Substitutions in a minibinder designed against a UPF0102 protein

The starting design was a helical minibinder of 77 residues, modelled against the UPF0102 protein SAMN02745775_1094 from Acetobacteraceae. All structures and effects described here rest on computed predictions of the interface, and none was measured.

Target: MRDPVMRRASEGRGRHAESQASAALAAEGFCEVARRVRTGVGEIDLVVERDGLLVFVEVKARATLGEAAVALGPRQQARLLAAGEAWMAANPGHGAQGVRFDLLLVDQAGRVRRIADVIRAW

Starting design: DEKREEILKKLKKIAKKNGFKIIEKNLEKISEKVSIRRIEFFIYLMYRKAEEKLKKGKSKEDEKVLKELEKLRKKIR

Predicted starting complex, target first:
């Protein structure tokens, strides 16, 4: 049985992690284009872009950054890829210099670890 | 460059012929100044869709699509 207070705290941590991830990406020169995007085929946590490089971001909140060598599973990869494709079709004019899918891990202290290019093209 | 345009035209034809409608829309709206990396992403997307079709109903046409996409990938590099 889920505790409603625990559920709300978990959702708040997720939104906090997304803001922390976006801030870390902004420090690297990325502009946030969208967040918490719902498509007909899946949700995207963040969409950012730098110099025509469009990046679809999955954000995961963690207690620490050192524990998770986290790969996206095949189903999660497929859903994120399909959602990114749908987003690009609805939002032309992005990604002329490339498209990438990143995983950002955020700990409770707000530290961010970026795992770039988690859905590798070949 | 003219090589990129040639490859993009071929990708558009493949997408249309094989019913990859979302990719087709993306290809029609992308800037003519797309990078090699962007084109490789289109090839990758179409390759995965063709593989999925092949799993559902093994088809000589789908195998030809995969081979054509591999050729285009090598050509753009």

The binder's second helix lay against target helix residues Glu85, Met88 and Ala89, and the loop after it met the target loop at Ala96 and Gln97. From the third helix, binder Phe41, Tyr44 and Leu45 covered a largely nonpolar target surface that included Leu81, Val99, Phe101 and Ile119, while Lys49 formed a salt bridge with target Glu85. Target Trp122 packed against the third and fourth helices. The starting design was the current lead until a variant improved on it.

Trial 1 combined N26Q and R38E, and predicted binding was much weaker. Binder Asn26, in the second helix, had hydrogen-bonded to the backbone of target Glu85 and Ala89, and Arg38, in the third, to that of Gly95. The variant had no reliable placement, so the longer amide and the reversed charge could not be judged separately.

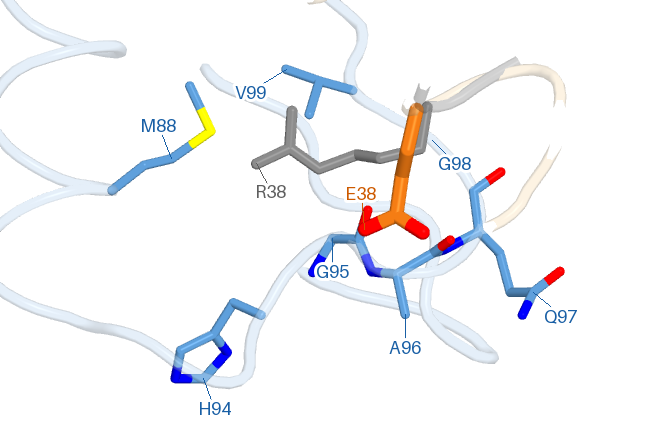
R38E, overlaid on the earlier design's pose near target Gly95, Gly98 and Val99, with the old side chain gray, the new one orange and target residues blue. In every panel, a dashed line is a polar contact in that particular model; some don't hold up in repeat predictions, and the text doesn't count them.

In trial 2, I22M and Y44Q left predicted binding about the same. Binder Met22 kept isoleucine's contact with target Glu85 and added Ala86. Gln44 still touched target Ala121 and Trp122 but lost Leu81 and Ile119. Either both changes were tolerated, or a gain offset a loss.

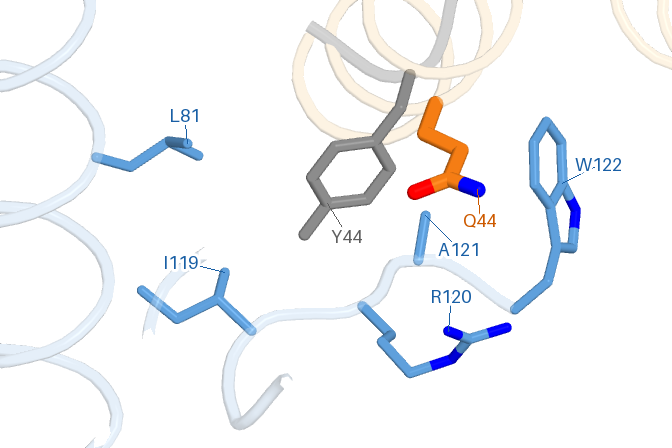
Y44Q with target Leu81, Ile119, Ala121 and Trp122.

With N26W and Y47F, the trial 3 variant was predicted to bind far worse, and it found no dependable pose. Binder Asn26 had fitted against target Met88 and Ala89, where an indole may be too bulky. Tyr47, which had rested on target Trp122, lost its hydroxyl at the same time.

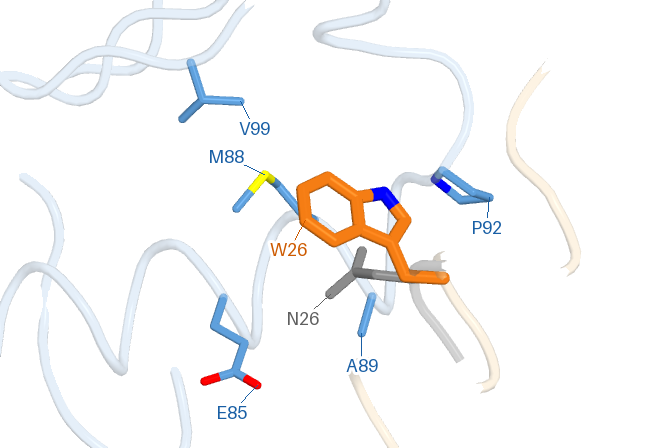
N26W with target Glu85, Met88 and Ala89.

Trial 4 paired N26G with I76L and gave weaker predicted binding. Glycine kept none of Asn26's contacts, and the backbone hydrogen bond from binder Ile23 to target Glu85 also disappeared. Position 76, in the fourth helix, made no lasting contact in either form, so the emptied site at 26 was the likelier cause.

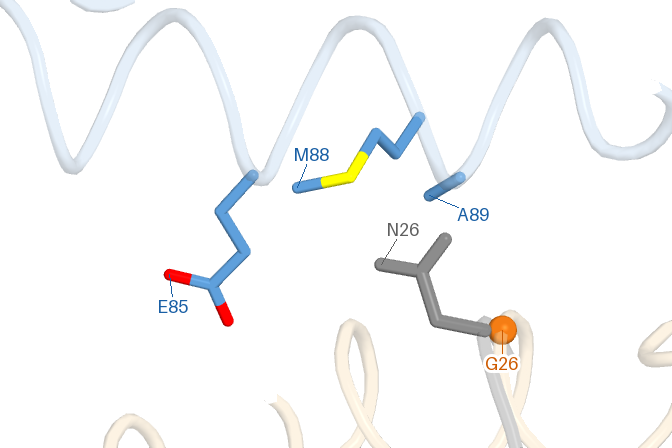
N26G with target Glu85, Met88 and Ala89.

Trial 5 introduced S35T, R37Q and R73W, and the design was predicted to bind worse. Binder Ser35 had hydrogen-bonded to the backbone of target Ala96 and Gln97, whereas Thr35 bonded only to Ala96. Gln37 removed a positive charge near target Arg100 but merely grazed Gly98, on which arginine had packed. Trp73 retained the contact with target Trp122. A looser hold on the target loop may explain the result.

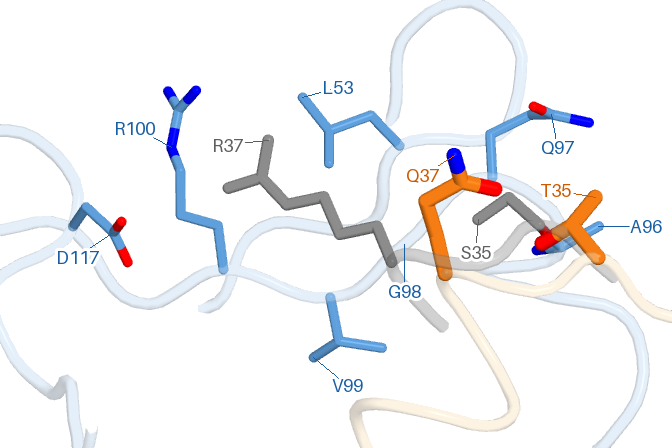
S35T and R37Q with target Ala96, Gln97, Gly98 and Arg100.

For N26R, K33I and Y47F in trial 6, predicted binding was much weaker, and no pose could be trusted. Binder Lys33, in the loop, had only brushed target Ala96 and Gln97. Another long side chain at 26 suggested crowding against the target helix, although Y47F was again present.

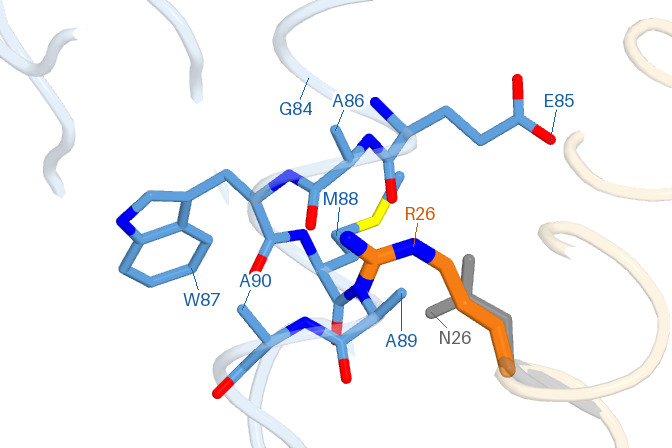
N26R, overlaid on the earlier design's pose, with target Glu85, Met88 and Ala89.

The trial 7 variant, carrying Y44A and R48L, was predicted to bind far worse and had no well-defined position on the target. Binder Tyr44 and Arg48 had both covered target Leu81, and the tyrosine also reached Ile119, Ala121 and Trp122. Shortening both probably removed too much packing.

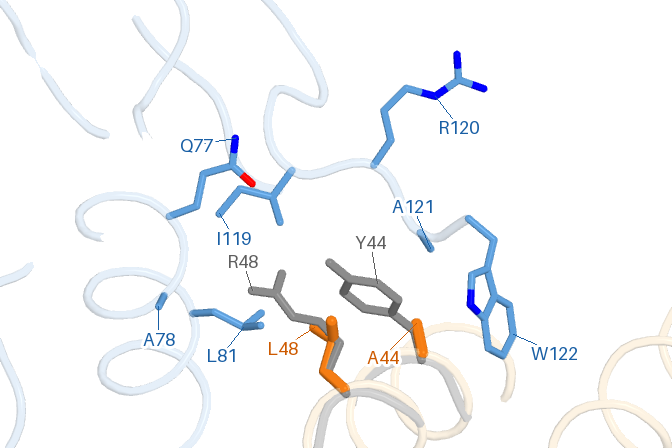
Y44A and R48L, overlaid on the earlier design's pose, with target Leu81, Ile119 and Trp122.

In trial 8, I22V and V34T weakened predicted binding. Binder Val22 still packed on target Glu85, and Thr34, like valine, hardly reached Ala96. Elsewhere, binder Asn26 lost its hydrogen bond to Glu85 and Arg37 moved off target Gly98 and away from Arg100. The substituted residues' own contacts did not explain the decline.

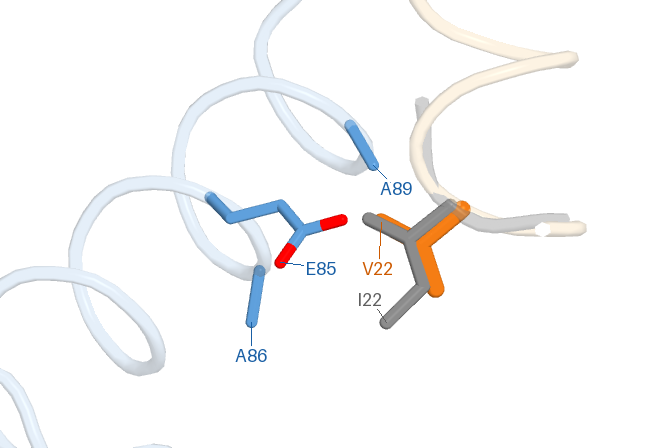
I22V with target Glu85, Ala86 and Ala89.

Trial 9 made I22N, I23N and K33N, with essentially unchanged predicted binding. Binder Asn22 packed on target Glu85 and Ala89, Asn23 bonded to Glu85 through its side chain instead of its backbone, and the backbone of Asn33 bonded to target Gln97. Asn26 lost its bond to Glu85. Polar residues thus seemed acceptable beside this glutamate.

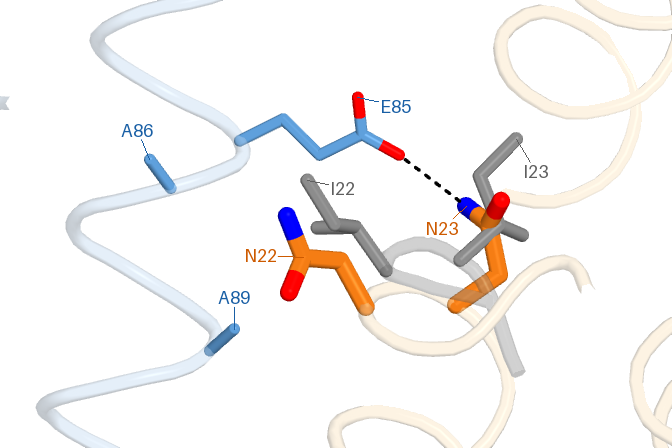
I22N and I23N with target Glu85, Ala86 and Ala89.

V34T and Y47F, combined in trial 10, were predicted to make the design bind worse. Binder Phe47 stayed on target Trp122, and Thr34 remained at the fringe of Ala96. Binder Lys33 gained a hydrogen bond to target Gln97, and Arg38 shifted its packing from Gly98 to Gly95. These small movements offered no clear cause, though V34T was shared with trial 8.

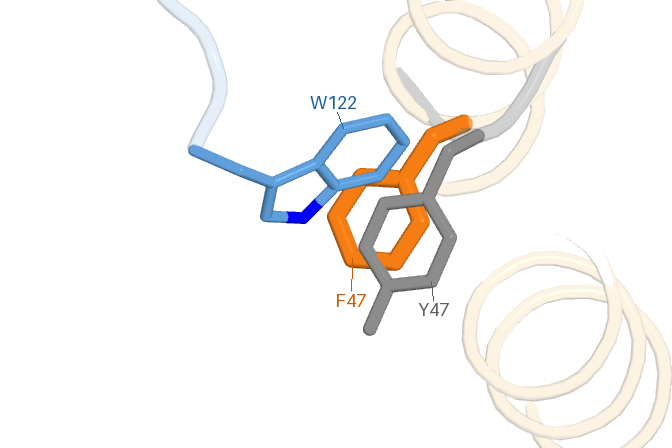
Y47F with target Trp122.

Trial 11 brought in Y44F and M46L, and predicted binding was stronger. Binder Phe44 kept target Leu81, Ile119 and Ala121 and exchanged Trp122 for Arg120, while Leu45 slipped off Glu85. A ring without a hydroxyl may suit this mostly nonpolar patch. Position 46 had no persistent target contact before or after, but could have influenced the binder's own packing. This variant became the current lead.

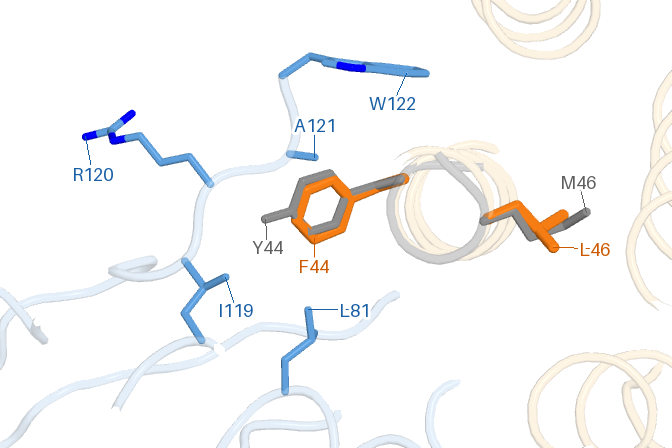
Y44F and M46L with target Leu81, Ile119, Arg120 and Ala121.

With N26A, I43L and R73F in trial 12, predicted binding fell far below that of the current lead. Binder Ala26, like glycine, made no stable contact. Leu43, Phe73 and the unchanged Tyr47 all lost target Trp122, with Phe73 touching Ala121 instead. Two regions had loosened together, and either could have been responsible.

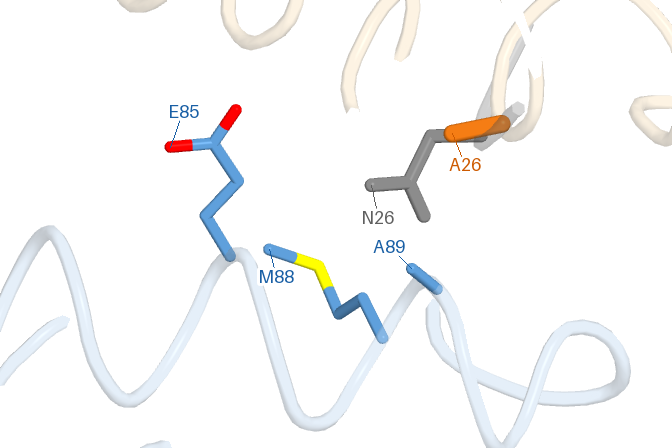
N26A with target Glu85, Met88 and Ala89.

The trial 13 pair, N26V and R38M, gave a design predicted to bind better. Binder Val26 gave up asparagine's hydrogen bonds but kept the packing on target Met88 and Ala89. Met38 lost the bond to target Gly95 and lay on Gly98 and Val99, while Ser35 lost its bond to Gln97. A gain despite fewer hydrogen bonds suggested that nonpolar fit mattered more here. Both substitutions were carried forward.

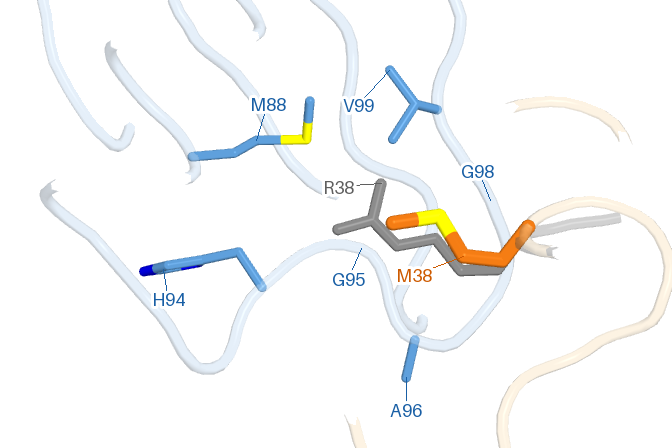
R38M with target Gly95, Gly98 and Val99.

In trial 14, I22T, I23T and R37E strengthened predicted binding again. Binder Thr22 still packed on target Glu85, and Thr23 added a side-chain hydrogen bond to its backbone one with that residue. Glu37 packed on target Gln97 and removed the like-charge pairing with Arg100. Binder Lys29 and Arg48 gained hydrogen bonds to target Ala89 and Gln77, respectively, although Ser35 lost its backbone-to-backbone bond with Ala96. The current lead now included all three substitutions.

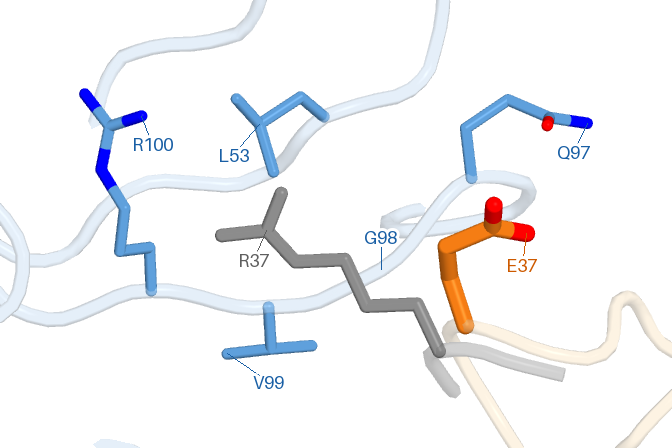
R37E with target Gln97, Gly98 and Arg100.

Trial 15 applied T23A and E37R, and the design was predicted to bind about as well as the current lead, which was retained. Binder Ala23 kept only the backbone bond to target Glu85, and the new bonds from Lys29 and Arg48 vanished. Arg37 again approached target Arg100 but packed on Leu53, Gln97 and Gly98, perhaps in compensation. Neither the hydroxyl at 23 nor the negative charge at 37 appeared essential.

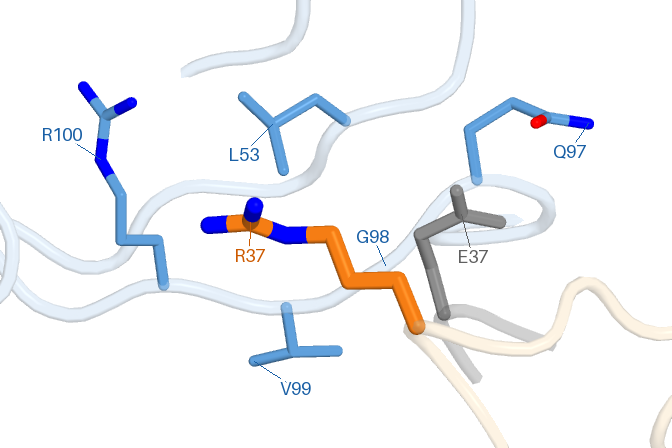
E37R with target Leu53, Gln97, Gly98 and Arg100.

Trial 16 combined K29D, M38P and F44K, and predicted binding was much weaker. Binder Asp29 stayed on target Pro92 but lost the bond to Ala89. Pro38 packed on target Gly98 and Val99, though proline may strain a helix. Lys44 formed a salt bridge with target Asp117 and bonded to the backbone of Ile119, yet abandoned Leu81. The new polar contacts apparently could not offset the combined losses.

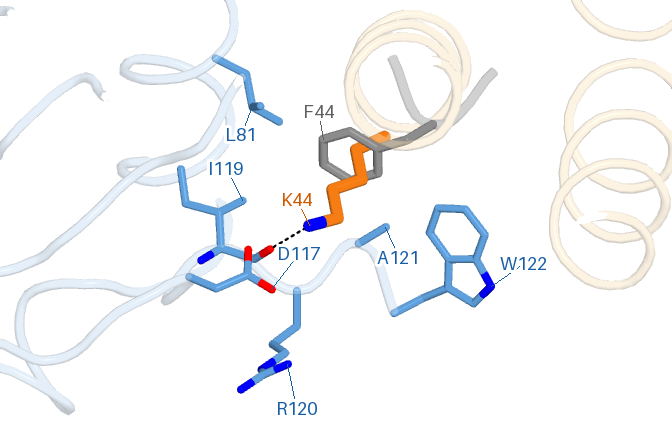
F44K with target Leu81, Asp117, Ile119 and Ala121.

The best design was the lead from trial 14, which carried I22T, I23T, N26V, R37E, R38M, Y44F and M46L. It had a confidently modelled interface and was predicted to bind far better than the starting design.

Final design: DEKREEILKKLKKIAKKNGFKTTEKVLEKISEKVSIEMIEFFIFLLYRKAEEKLKKGKSKEDEKVLKELEKLRKKIR

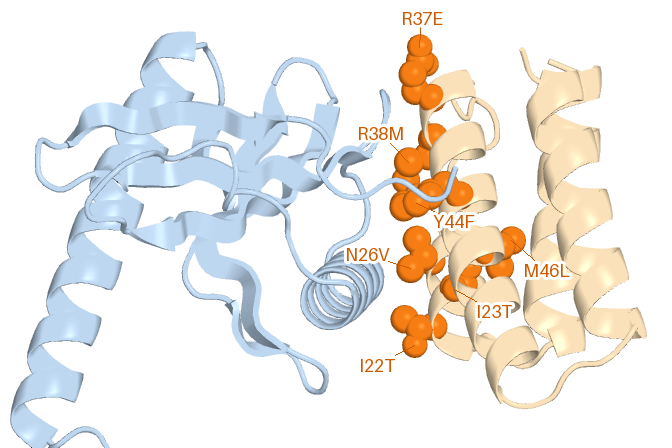
The final complex, with the target pale blue, the binder pale orange and side chains that differ from the start as orange spheres.

No substitution was tested alone, so preferences at single positions remain inferences. The predictions favor a nonpolar center, with binder Phe41 on target Met88, Val99 and Phe101, Phe44 on Leu81 and Ile119, Leu45 on Leu81, and Met38 on Val99. At binder position 26 they favor a compact side chain that still reaches target Met88 and Ala89, with valine in the best design and asparagine workable. Around target Glu85 they favor small polar residues at 22 and 23 and the salt bridge from Lys49, while Ile43, Tyr47 and Arg73 cover target Trp122. Position 37 accepted either charge.

The predictions argue against glycine, alanine or long side chains at 26, and against alanine or lysine at 44, where glutamine was tolerated. Glutamate or proline at 38, threonine at 34 or 35, and phenylalanine at 47 also appeared only in designs predicted to bind worse.